# An antibody Fv against a metal-dependent transcriptional regulator

The target is a metal-dependent transcriptional regulator from Eubacteriales, and the binder is an antibody Fv. All structures and binding effects described here are model predictions, not experimental findings.

Target sequence: MKLYSSGENYLKAIYILHKERGMVRSVDVATYMGVSKPSVSHAVKTLQECGVIYVDDDHYLHLTEDGRDIAEKLYERYQYFAEHLAGAGVDATVAKEEACKMEHSVSHASFQLLKEQKQNTCPFADSCQLVTESKSSTKEDN

Starting design: VH: EVQLQQSGPELVKPGASVKMSCKASGYTFTNYAINWVKQSHGKSLEWIGRIHILFDLLFYNQKFKGKATLTVDKSSRTAHMELRSLTSADSALYFCVRFEYTDPDERDYWGQGTTVTVSS VL: DILLTQSPAILSVSPGERVSFSCRASQSVGTDLHWYQQRTNGSPRLVIKYASKLQSGIPSRFSGSGSGTDFTLSINSVESEDIADYYCQQRKKTEYTFGGGTKLEIK

The two are predicted to dock like this:
């Protein structure tokens, strides 16, 4: 396992916990991820050094603007892969686990192209609003 | 200890490209972002962008998108910046910087700067 | 972008005088405002971090104050070694910005 994937998992966990619960402490991360408090403490220090989180005086974890942007991209990829694997019939637990691995292996740029390719294979492209960009300058009066 | 060693001065012609380097030592390279800052004629400081090495993710000042390209080589602990389509406005001193976010007693670390001179 | 406006552009003072540098942000940066000193031919050097935290190795005559949009760097008794350009910087947003700088001169 690659060590840098661990930092991404911690950042994503902090993001998810904020969405679900609001305020987040290290103990919440430890419980959520099933890891020891010393492991969380080490990861938090690394994420702070990187400038993607900060810890307030009450020991709550917060995402910086950079941290939020990174986490949102990670979460988007994770959700996309998890949903598609589950939709293909993969067990929900396995789908989440595999989606996590895929999110770390696929760059965000590659993901965006993959997502766009799937959208562009719509069999009713002429009946979809996607065709309007060639006509976006006008619905010609004439 | 912590050091950022930048490549030497560059004298280049308009329209050319230049690639400069910033070699890091004395710390865990992947744990910190590397930022780049332009200083025009010893005056204004402009943040160009940063690379979060841990996440392999880039952030650019909108003004420098298309002008600057930031990369890293983890094996050599070296960050690079390439400037393309050079004009006289690109003549400046360019710093790589490791900003410190957490330790109130630790400082930022700045490279010594790379001077780029674009001459017609 | 968060615009940082430093005033004045030049401060001319006699040795031993108190001097204050002003930095105004176009929107709140909380306390994510930092001050740099740059001597001729040198790299910028952090003086104050987080509006008021004096950095190691910086003389105690330096101090910082403010939060939100209005910030001040002060030197309570200027010495000749303090001749430099001084910049404020915000790190609240992803796009870091610097003020235009204030040059400190000795009369």
């Amino acid at each position: 396992m690659k060590l840098y994937s661990s930092g991404e998992n911690y950042l994503k966990a902090i993001y998810i916990l904020h969405k679900e619960r609001g305020m987040v402490r290290s103990v919440d991360v430890a419980t959520y991820m099933g890891v020891s408090k010393p492991s969380v403490s080490h990861a938090v220090k690394t994420l702070q050094e990187c400038g993607v989180i900060y810890v307030d005086d009450d020991h709550y974890l917060h995402l910086t603007e950079d941290g939020r942007d990174i986490a949102e991209k990670l979460y988007e990829r994770y959700q996309y892969f998890a949903e598609h694997l589950a939709g293909a019939g993969v067990d929900a637990t396995v789908a989440k686990e595999e989606a996590c691995k895929m999110e770390h292996s696929v760059s965000h740029a590659s993901f965006q192209l993959l997502k766009e390719q799937k959208q562009n294979t719509c069999p009713f492209a002429d009946s979809c609003q996607l065709v309007t960009e060639s006509k976006s300058s006008t619905k010609e009066d004439n | 200890e912590v050091q950022l060693q930048q490549s030497g001065p560059e004298l280049v012609k308009p329209g050319a490209s230049v690639k400069m380097s910033c070699k890091a030592s004395g710390y865990t390279f992947t744990n910190y972002a590397i930022n780049w800052v332009k200083q025009s004629h010893g005056k204004s400081l402009e943040w160009i962008g940063r690379i979060h090495i841990l996440f392999d993710l880039l952030f650019y000042n909108q003004k420098f998108k298309g002008k600057a390209t930031l990369t890293v080589d983890k094996s050599s602990r070296t960050a690079h910046m390439e400037l393309r389509s050079l004009t006289s406005a690109d003549s400046a001193l360019y710093f790589c910087v490791r900003f410190e976010y957490t330790d109130p007693d630790e400082r930022d670390y700045w490279g010594q700067g790379t001077t780029v001179t674009v001459s017609s | 972008d968060i615009l940082l406006t430093q005033s004045p552009a030049i401060l001319s003072v006699s040795p031993g005088e108190r001097v204050s540098f002003s930095c105004r942000a176009s929107q709140s940066v909380g306390t994510d405002l930092h001050w740099y000193q740059q001597r001729t031919n040198g790299s910028p050097r952090l003086v104050i971090k987080y509006a008021s935290k004096l950095q190691s190795g910086i003389p105690s005559r330096f101090s910082g104050s403010g939060s939100g949009t209005d910030f001040t760097l002060s030197i309570n008794s200027v010495e000749s070694e303090d001749i430099a350009d001084y910049y404020c910087q915000q790190r609240k947003k992803t796009e870091y910005t610097f003020g235009g700088g204030t040059k400190l001169e000795i009369k």

The prefixes H: and L: mark the binder's heavy and light chains, each numbered sequentially. Residues without a prefix belong to the target.

The starting design sits on a mostly helical surface. In CDR-H2, H:Phe55 lies against Gly7, Glu8, Leu11, Cys50, Val52 and Ile70, while H:Leu57 and H:Phe59 also cover Ile70. CDR-H1 and CDR-H3 meet the stretch from Thr46 to Gly51, where a helix gives way to a loop. H:Arg50, H:His52 and CDR-L3 make polar contacts in an acidic patch formed by Glu65, Asp66 and Asp69.

Each candidate is built from the working design, the best one so far, and compared with it.

## 1. H:Leu54 to Phe

Modelling places H:Leu54 to Phe far below the working design. The CDR-H2 leucine only grazes Tyr4, Thr46, Leu47 and Cys50, and with phenylalanine no reliable pose emerges. A rigid ring may fit poorly among these helical residues, so leucine stays.

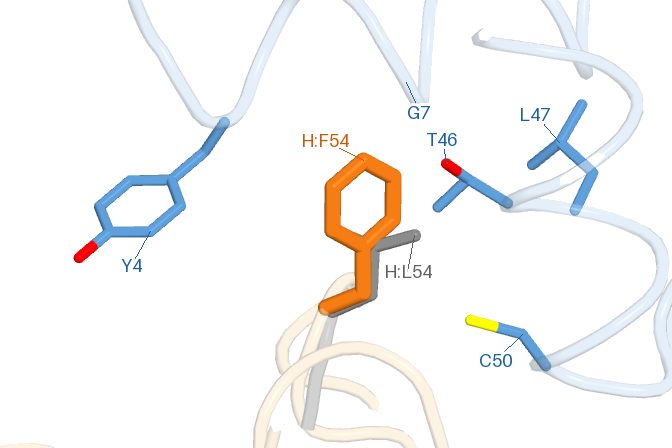
H:Leu54 to Phe near Tyr4, Thr46, Leu47 and Cys50, with the old side chain gray, the new one orange and target residues blue. Dashes in these pictures mark polar contacts in a single prediction; the description keeps to bonds found in a majority of the models.

## 2. H:Tyr101 to Trp and L:Lys93 to Val

For this variant, we would expect much weaker binding. H:Tyr101 in CDR-H3 rests on Cys50 and Gly51, and L:Lys93 in CDR-L3 forms a salt bridge with Glu65. The candidate has no dependable binding geometry and is dropped. Either the larger ring or the lost charge could be responsible.

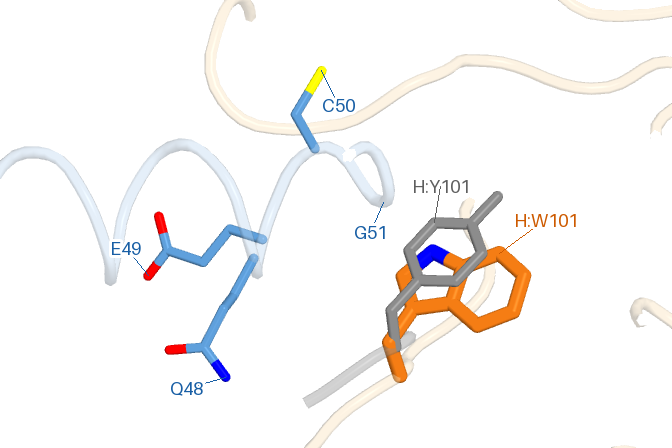
H:Tyr101 to Trp, overlaid on the earlier pose beside Gln48, Glu49, Cys50 and Gly51.

## 3. H:His52 to Tyr

With H:His52 to Tyr, the predicted interaction is severely undermined. Histidine hydrogen-bonds to both Asp66 and the Cys50 backbone while touching Ile70. The tyrosine variant cannot be placed with confidence, probably because a longer side chain with a single hydroxyl cannot reproduce this compact bridge. Histidine is retained.

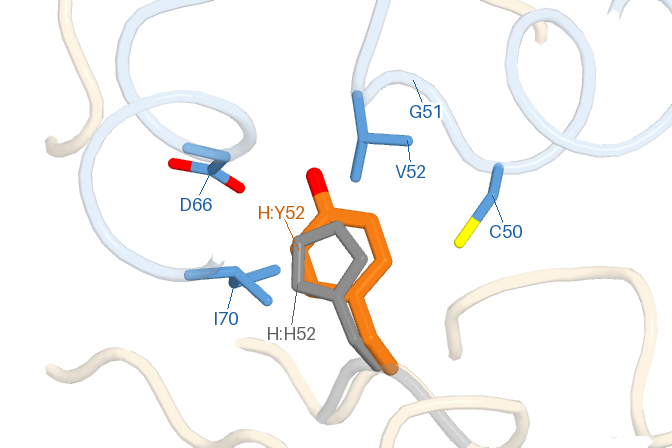
H:His52 to Tyr, overlaid on the earlier pose among Cys50, Val52, Asp66 and Ile70.

## 4. H:Asn31 to Tyr

H:Asn31 to Tyr is expected to weaken binding greatly. This CDR-H1 asparagine touches Thr46, and its backbone hydrogen-bonds to that of Cys50. Tyrosine leaves the pose uncertain and is rejected. Its bulk may disturb the close approach that a bond between backbones requires.

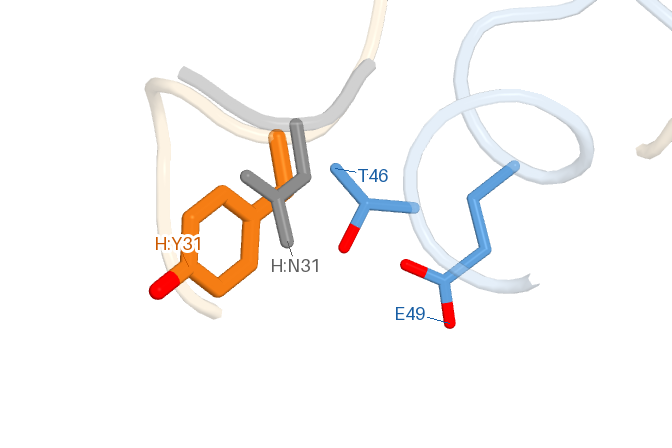
H:Asn31 to Tyr, overlaid on the earlier pose near Thr46 and Glu49.

## 5. H:Tyr32 to His and L:Thr94 to Arg

The prediction puts this pair far above the working design, and both replacements carry forward. H:His32 lies against Glu49, as tyrosine did. L:Arg94 keeps the backbone hydrogen bond to Glu65 and trades threonine's other hydrogen bonds for salt bridges with Asp66 and Asp69. Elsewhere, L:Lys93 loses its bridge to Glu65, and H:Phe55 its contact with Cys50.

A long, positive side chain reaching two carboxylates a helical turn apart is a plausible source of the gain, although neither replacement is tested alone.

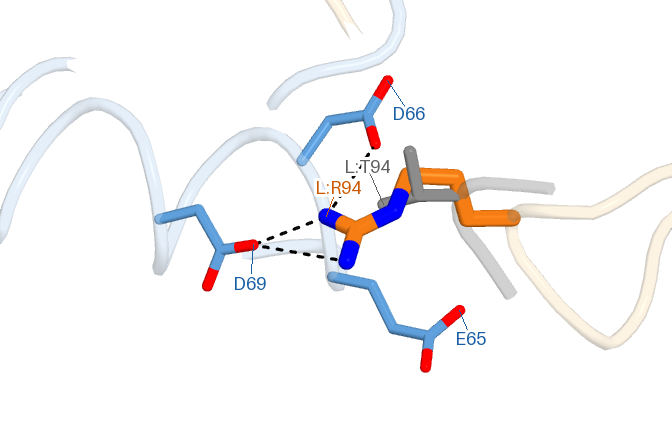
L:Thr94 to Arg beside Glu65, Asp66 and Asp69.

## 6. H:Ala33 to Gly, H:Phe55 to Gln and H:Phe59 to Tyr

We would expect this candidate to bind far more weakly. In the working design, H:Ala33 brushes Cys50, H:Phe55 covers the patch around Leu11, and H:Phe59 spans Asp66, Asp69 and Ile70. The variant finds no convincing pose and is set aside. Glutamine on a largely nonpolar surface is one suspect, but glycine's flexibility or tyrosine's hydroxyl may also matter.

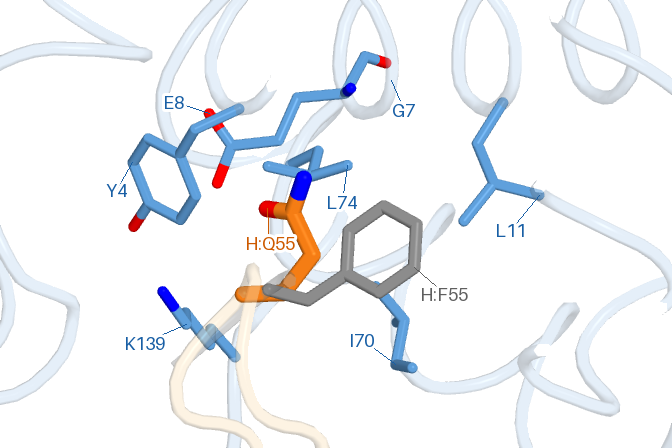
H:Phe55 to Gln, overlaid on the earlier pose near Gly7, Glu8, Leu11 and Ile70.

## 7. H:Asn31 to Met, H:Ala33 to Arg and H:Leu57 to Arg

These replacements sharply undermine the modelled interaction. H:Met31 still touches Thr46, while H:Arg33 presses on Cys50 and pairs with Asp66. H:Arg57 keeps leucine's contacts with Ile70 and Lys73 and adds a bridge to Asp69, but brings positive charge close to Lys73. Meanwhile, H:His32 loses Glu49 and H:Tyr101 loses Cys50.

Repulsion and lost packing may outweigh the new salt bridges, especially as both aspartates already have partners. None of the replacements is kept.

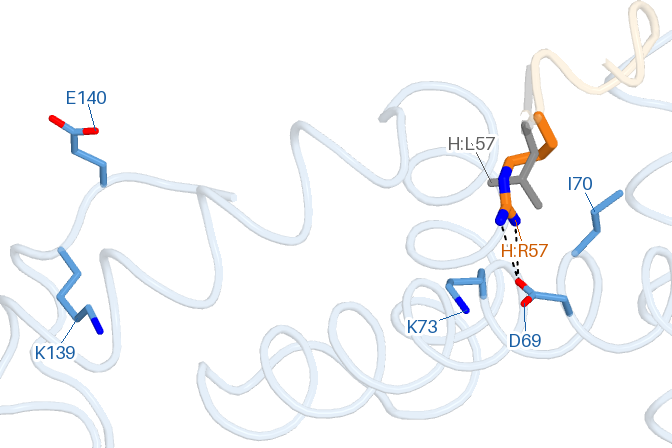
H:Leu57 to Arg near Asp69, Ile70 and Lys73.

## 8. H:Arg50 to Tyr, H:Leu54 to Ile and H:Leu58 to Ile

This CDR-H2 combination is expected to reduce binding greatly. H:Arg50 pairs with Asp66, H:Leu54 now rests on Cys50, and H:Leu58 has no lasting target contact. The candidate yields no trustworthy pose and is discarded. Tyrosine cannot supply the salt bridge, though the isoleucines, which branch close to the backbone, could also distort the loop.

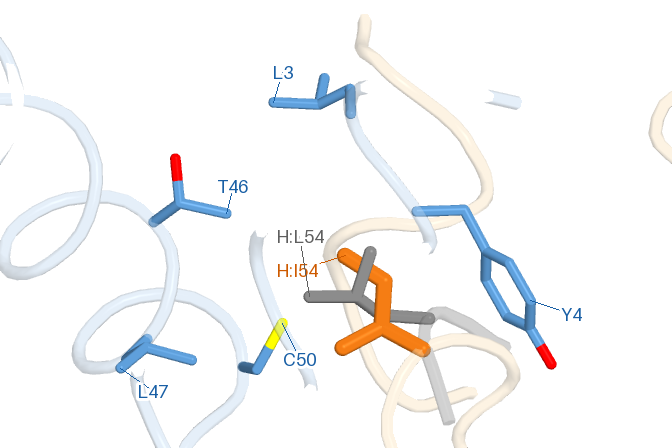
H:Leu54 to Ile, overlaid on the earlier pose near Tyr4, Thr46, Leu47 and Cys50.

## 9. H:Leu57 to Trp, H:Phe59 to Lys and L:Arg94 to Asn

Modelling ranks this candidate far below the working design. The original heavy-chain residues both cover Ile70, and L:Arg94 bridges to Asp66 and Asp69. With no credible pose for the variant, altered packing and the loss of arginine's charge cannot be told apart. The working design stands.

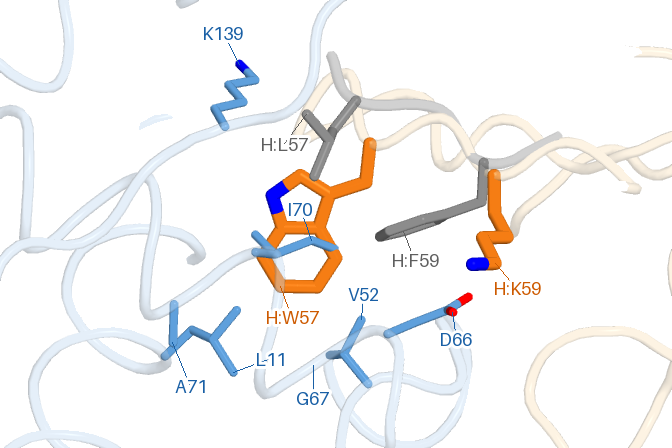
H:Leu57 to Trp and H:Phe59 to Lys, overlaid on the earlier pose near Leu11, Val52, Asp66 and Ile70.

## 10. H:Phe55 to Gln, H:Phe59 to Asn and H:Tyr101 to Met

For this variant, we would expect far weaker binding. It removes the rings that lie over Leu11, Ile70 and the Cys50–Gly51 turn, and its placement becomes uncertain. Two amides and a flexible methionine probably cover these surfaces less well, though no single replacement can be blamed. All three rings stay.

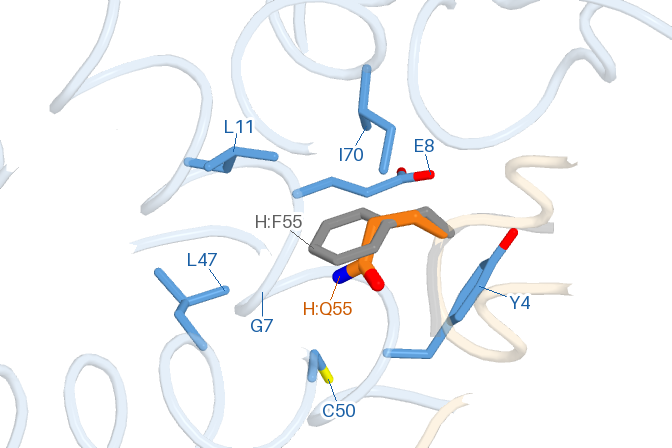
H:Phe55 to Gln, overlaid on the earlier pose near Gly7, Glu8, Leu11, Cys50 and Ile70.

## 11. H:Phe59 to Thr

Owing to H:Phe59 to Thr, the predicted interaction is heavily weakened. Phenylalanine lies along the helix bearing Asp66, Asp69 and Ile70, whereas the threonine variant has no well-defined pose. This isolated change suggests that the ring provides coverage a short, polar side chain cannot match. Phenylalanine remains.

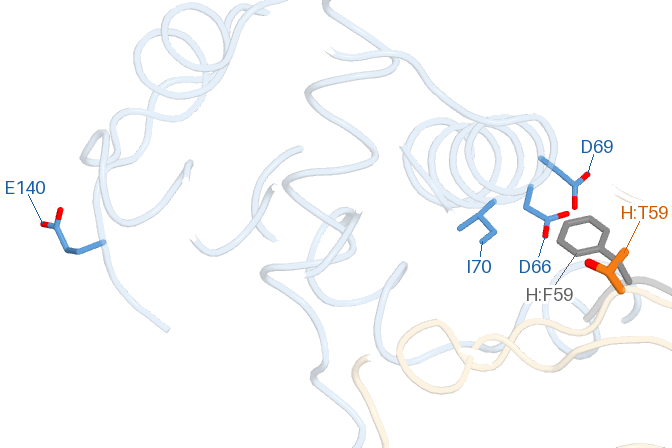
H:Phe59 to Thr beside Asp66, Asp69 and Ile70.

## 12. H:Ala33 to Pro

H:Ala33 to Pro is expected to improve binding. Where alanine scarcely reaches Cys50, proline sits against it. The compact ring likely adds nonpolar contact and may also steady CDR-H1. Proline joins the working design.

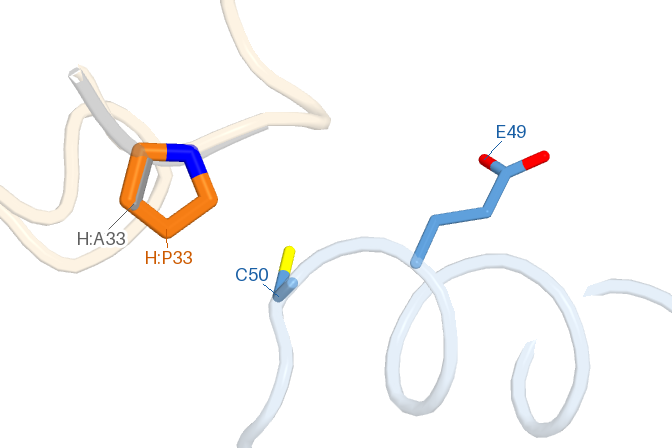
H:Ala33 to Pro near Glu49 and Cys50.

## 13. L:Lys92 to Leu and L:Glu95 to Pro

The prediction places this CDR-L3 pair below the working design, so it is not adopted. Lysine and leucine at L:92 both just skim Glu65, and neither residue at L:95 holds a steady target contact. The contacts do not explain the decline.

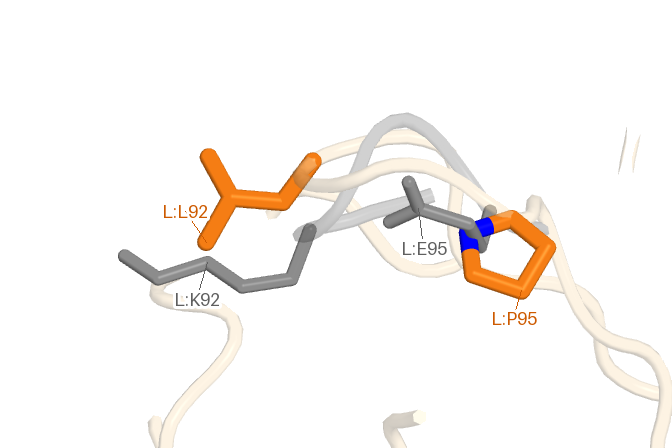
L:Lys92 to Leu and L:Glu95 to Pro, with no target residue near enough to be drawn.

## 14. H:Pro33 to Ala and H:Tyr101 to Thr

We would expect weaker binding from this variant. Alanine again only brushes Cys50, and threonine merely grazes Gln48 and Gly51 in place of tyrosine's packing on Cys50 and Gly51. H:His52 regains its hydrogen bond to the Cys50 backbone, evidently too little to compensate. Since reversing the proline replacement could itself explain the decline, threonine's share is unclear. Proline and tyrosine are kept.

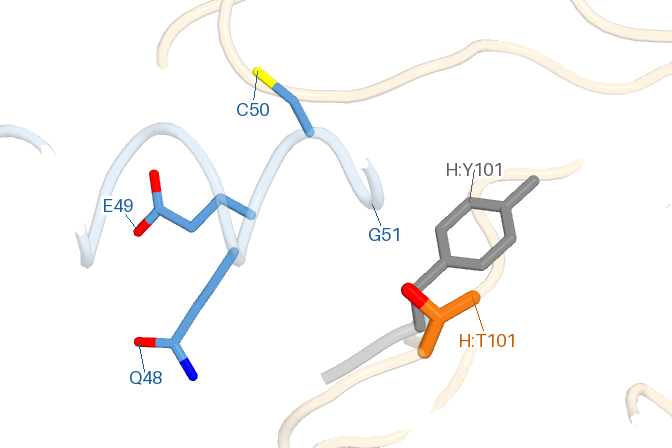
H:Tyr101 to Thr beside Gln48, Glu49, Cys50 and Gly51.

## 15. H:Phe55 to Leu and H:Thr102 to Leu

With these replacements, the modelled interaction is strongly undermined. H:Phe55 covers its broad patch, once more including Cys50, and H:Thr102 in CDR-H3 rests on Gln48. The candidate lacks a reliable pose and is dropped. Leucine may be too small to replace the ring, or too bulky and nonpolar beside Gln48.

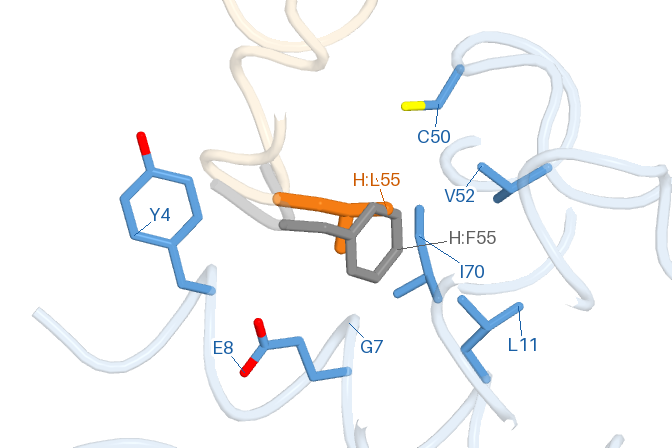
H:Phe55 to Leu among Gly7, Glu8, Leu11, Cys50, Val52 and Ile70.

## 16. H:Leu54 to Met, H:Leu57 to Thr and L:Lys93 to Arg

This combination is expected to strengthen binding and becomes the working design. H:Met54 keeps leucine's contact with Cys50, and its flexible chain may adapt where phenylalanine could not. H:Thr57 stays on Ile70 but no longer reaches Lys73. L:Arg93 lies against Glu65 and restores the salt bridge that lysine had lost, while H:His52 recovers its bond to the Cys50 backbone. The restored polar contacts offer a likely explanation, but credit belongs to the set.

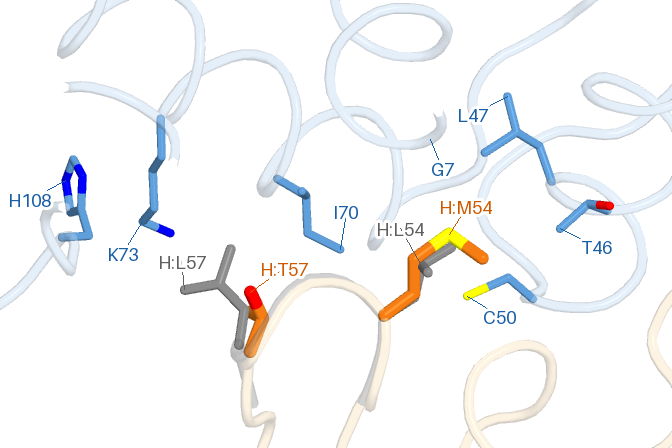
H:Leu54 to Met and H:Leu57 to Thr near Thr46, Leu47, Cys50, Ile70 and Lys73.

## The resulting design and the target's preferences

Candidate 16 is the best overall, with a confidently modelled interface and predicted binding far stronger than that of the starting design. It carries H:His32, H:Pro33, H:Met54, H:Thr57, L:Arg93 and L:Arg94.

Final design: VH: EVQLQQSGPELVKPGASVKMSCKASGYTFTNHPINWVKQSHGKSLEWIGRIHIMFDTLFYNQKFKGKATLTVDKSSRTAHMELRSLTSADSALYFCVRFEYTDPDERDYWGQGTTVTVSS VL: DILLTQSPAILSVSPGERVSFSCRASQSVGTDLHWYQQRTNGSPRLVIKYASKLQSGIPSRFSGSGSGTDFTLSINSVESEDIADYYCQQRKRREYTFGGGTKLEIK

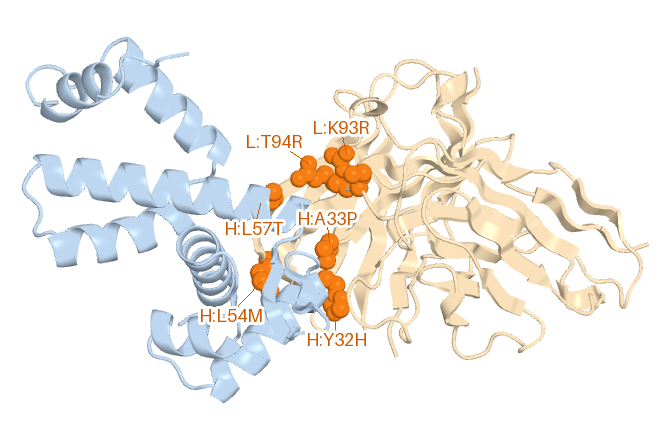
The whole final complex, with the target pale blue, the binder pale orange and side chains that differ from the start shown as orange spheres.

The predictions favor aromatic coverage of the nonpolar surface: H:Phe55 over Leu11, Val52 and Ile70, H:Phe59 along the Asp66–Ile70 helix, and H:Tyr101 over Cys50 and Gly51. Only H:Phe59 is supported by a single replacement. Around Cys50, they favor compact or flexible residues, namely H:Asn31, H:Pro33 and H:Met54, with H:His52 linking the Cys50 backbone to Asp66.

At the acidic patch, they favor positive side chains with specific partners: H:Arg50 with Asp66, L:Arg93 with Glu65, and L:Arg94 with Asp66 and Asp69. Evidence for these comes from combined replacements, and L:Glu95 remains close to the like charge of Glu65.

The predictions argue against larger aromatic residues at H:31, H:52 and H:54, and against a small polar residue at H:59. More tentatively, they discourage giving up the ring at H:55 or adding positive charge beside Lys73. Extra salt bridges do not ensure better predicted binding when the surrounding packing is lost.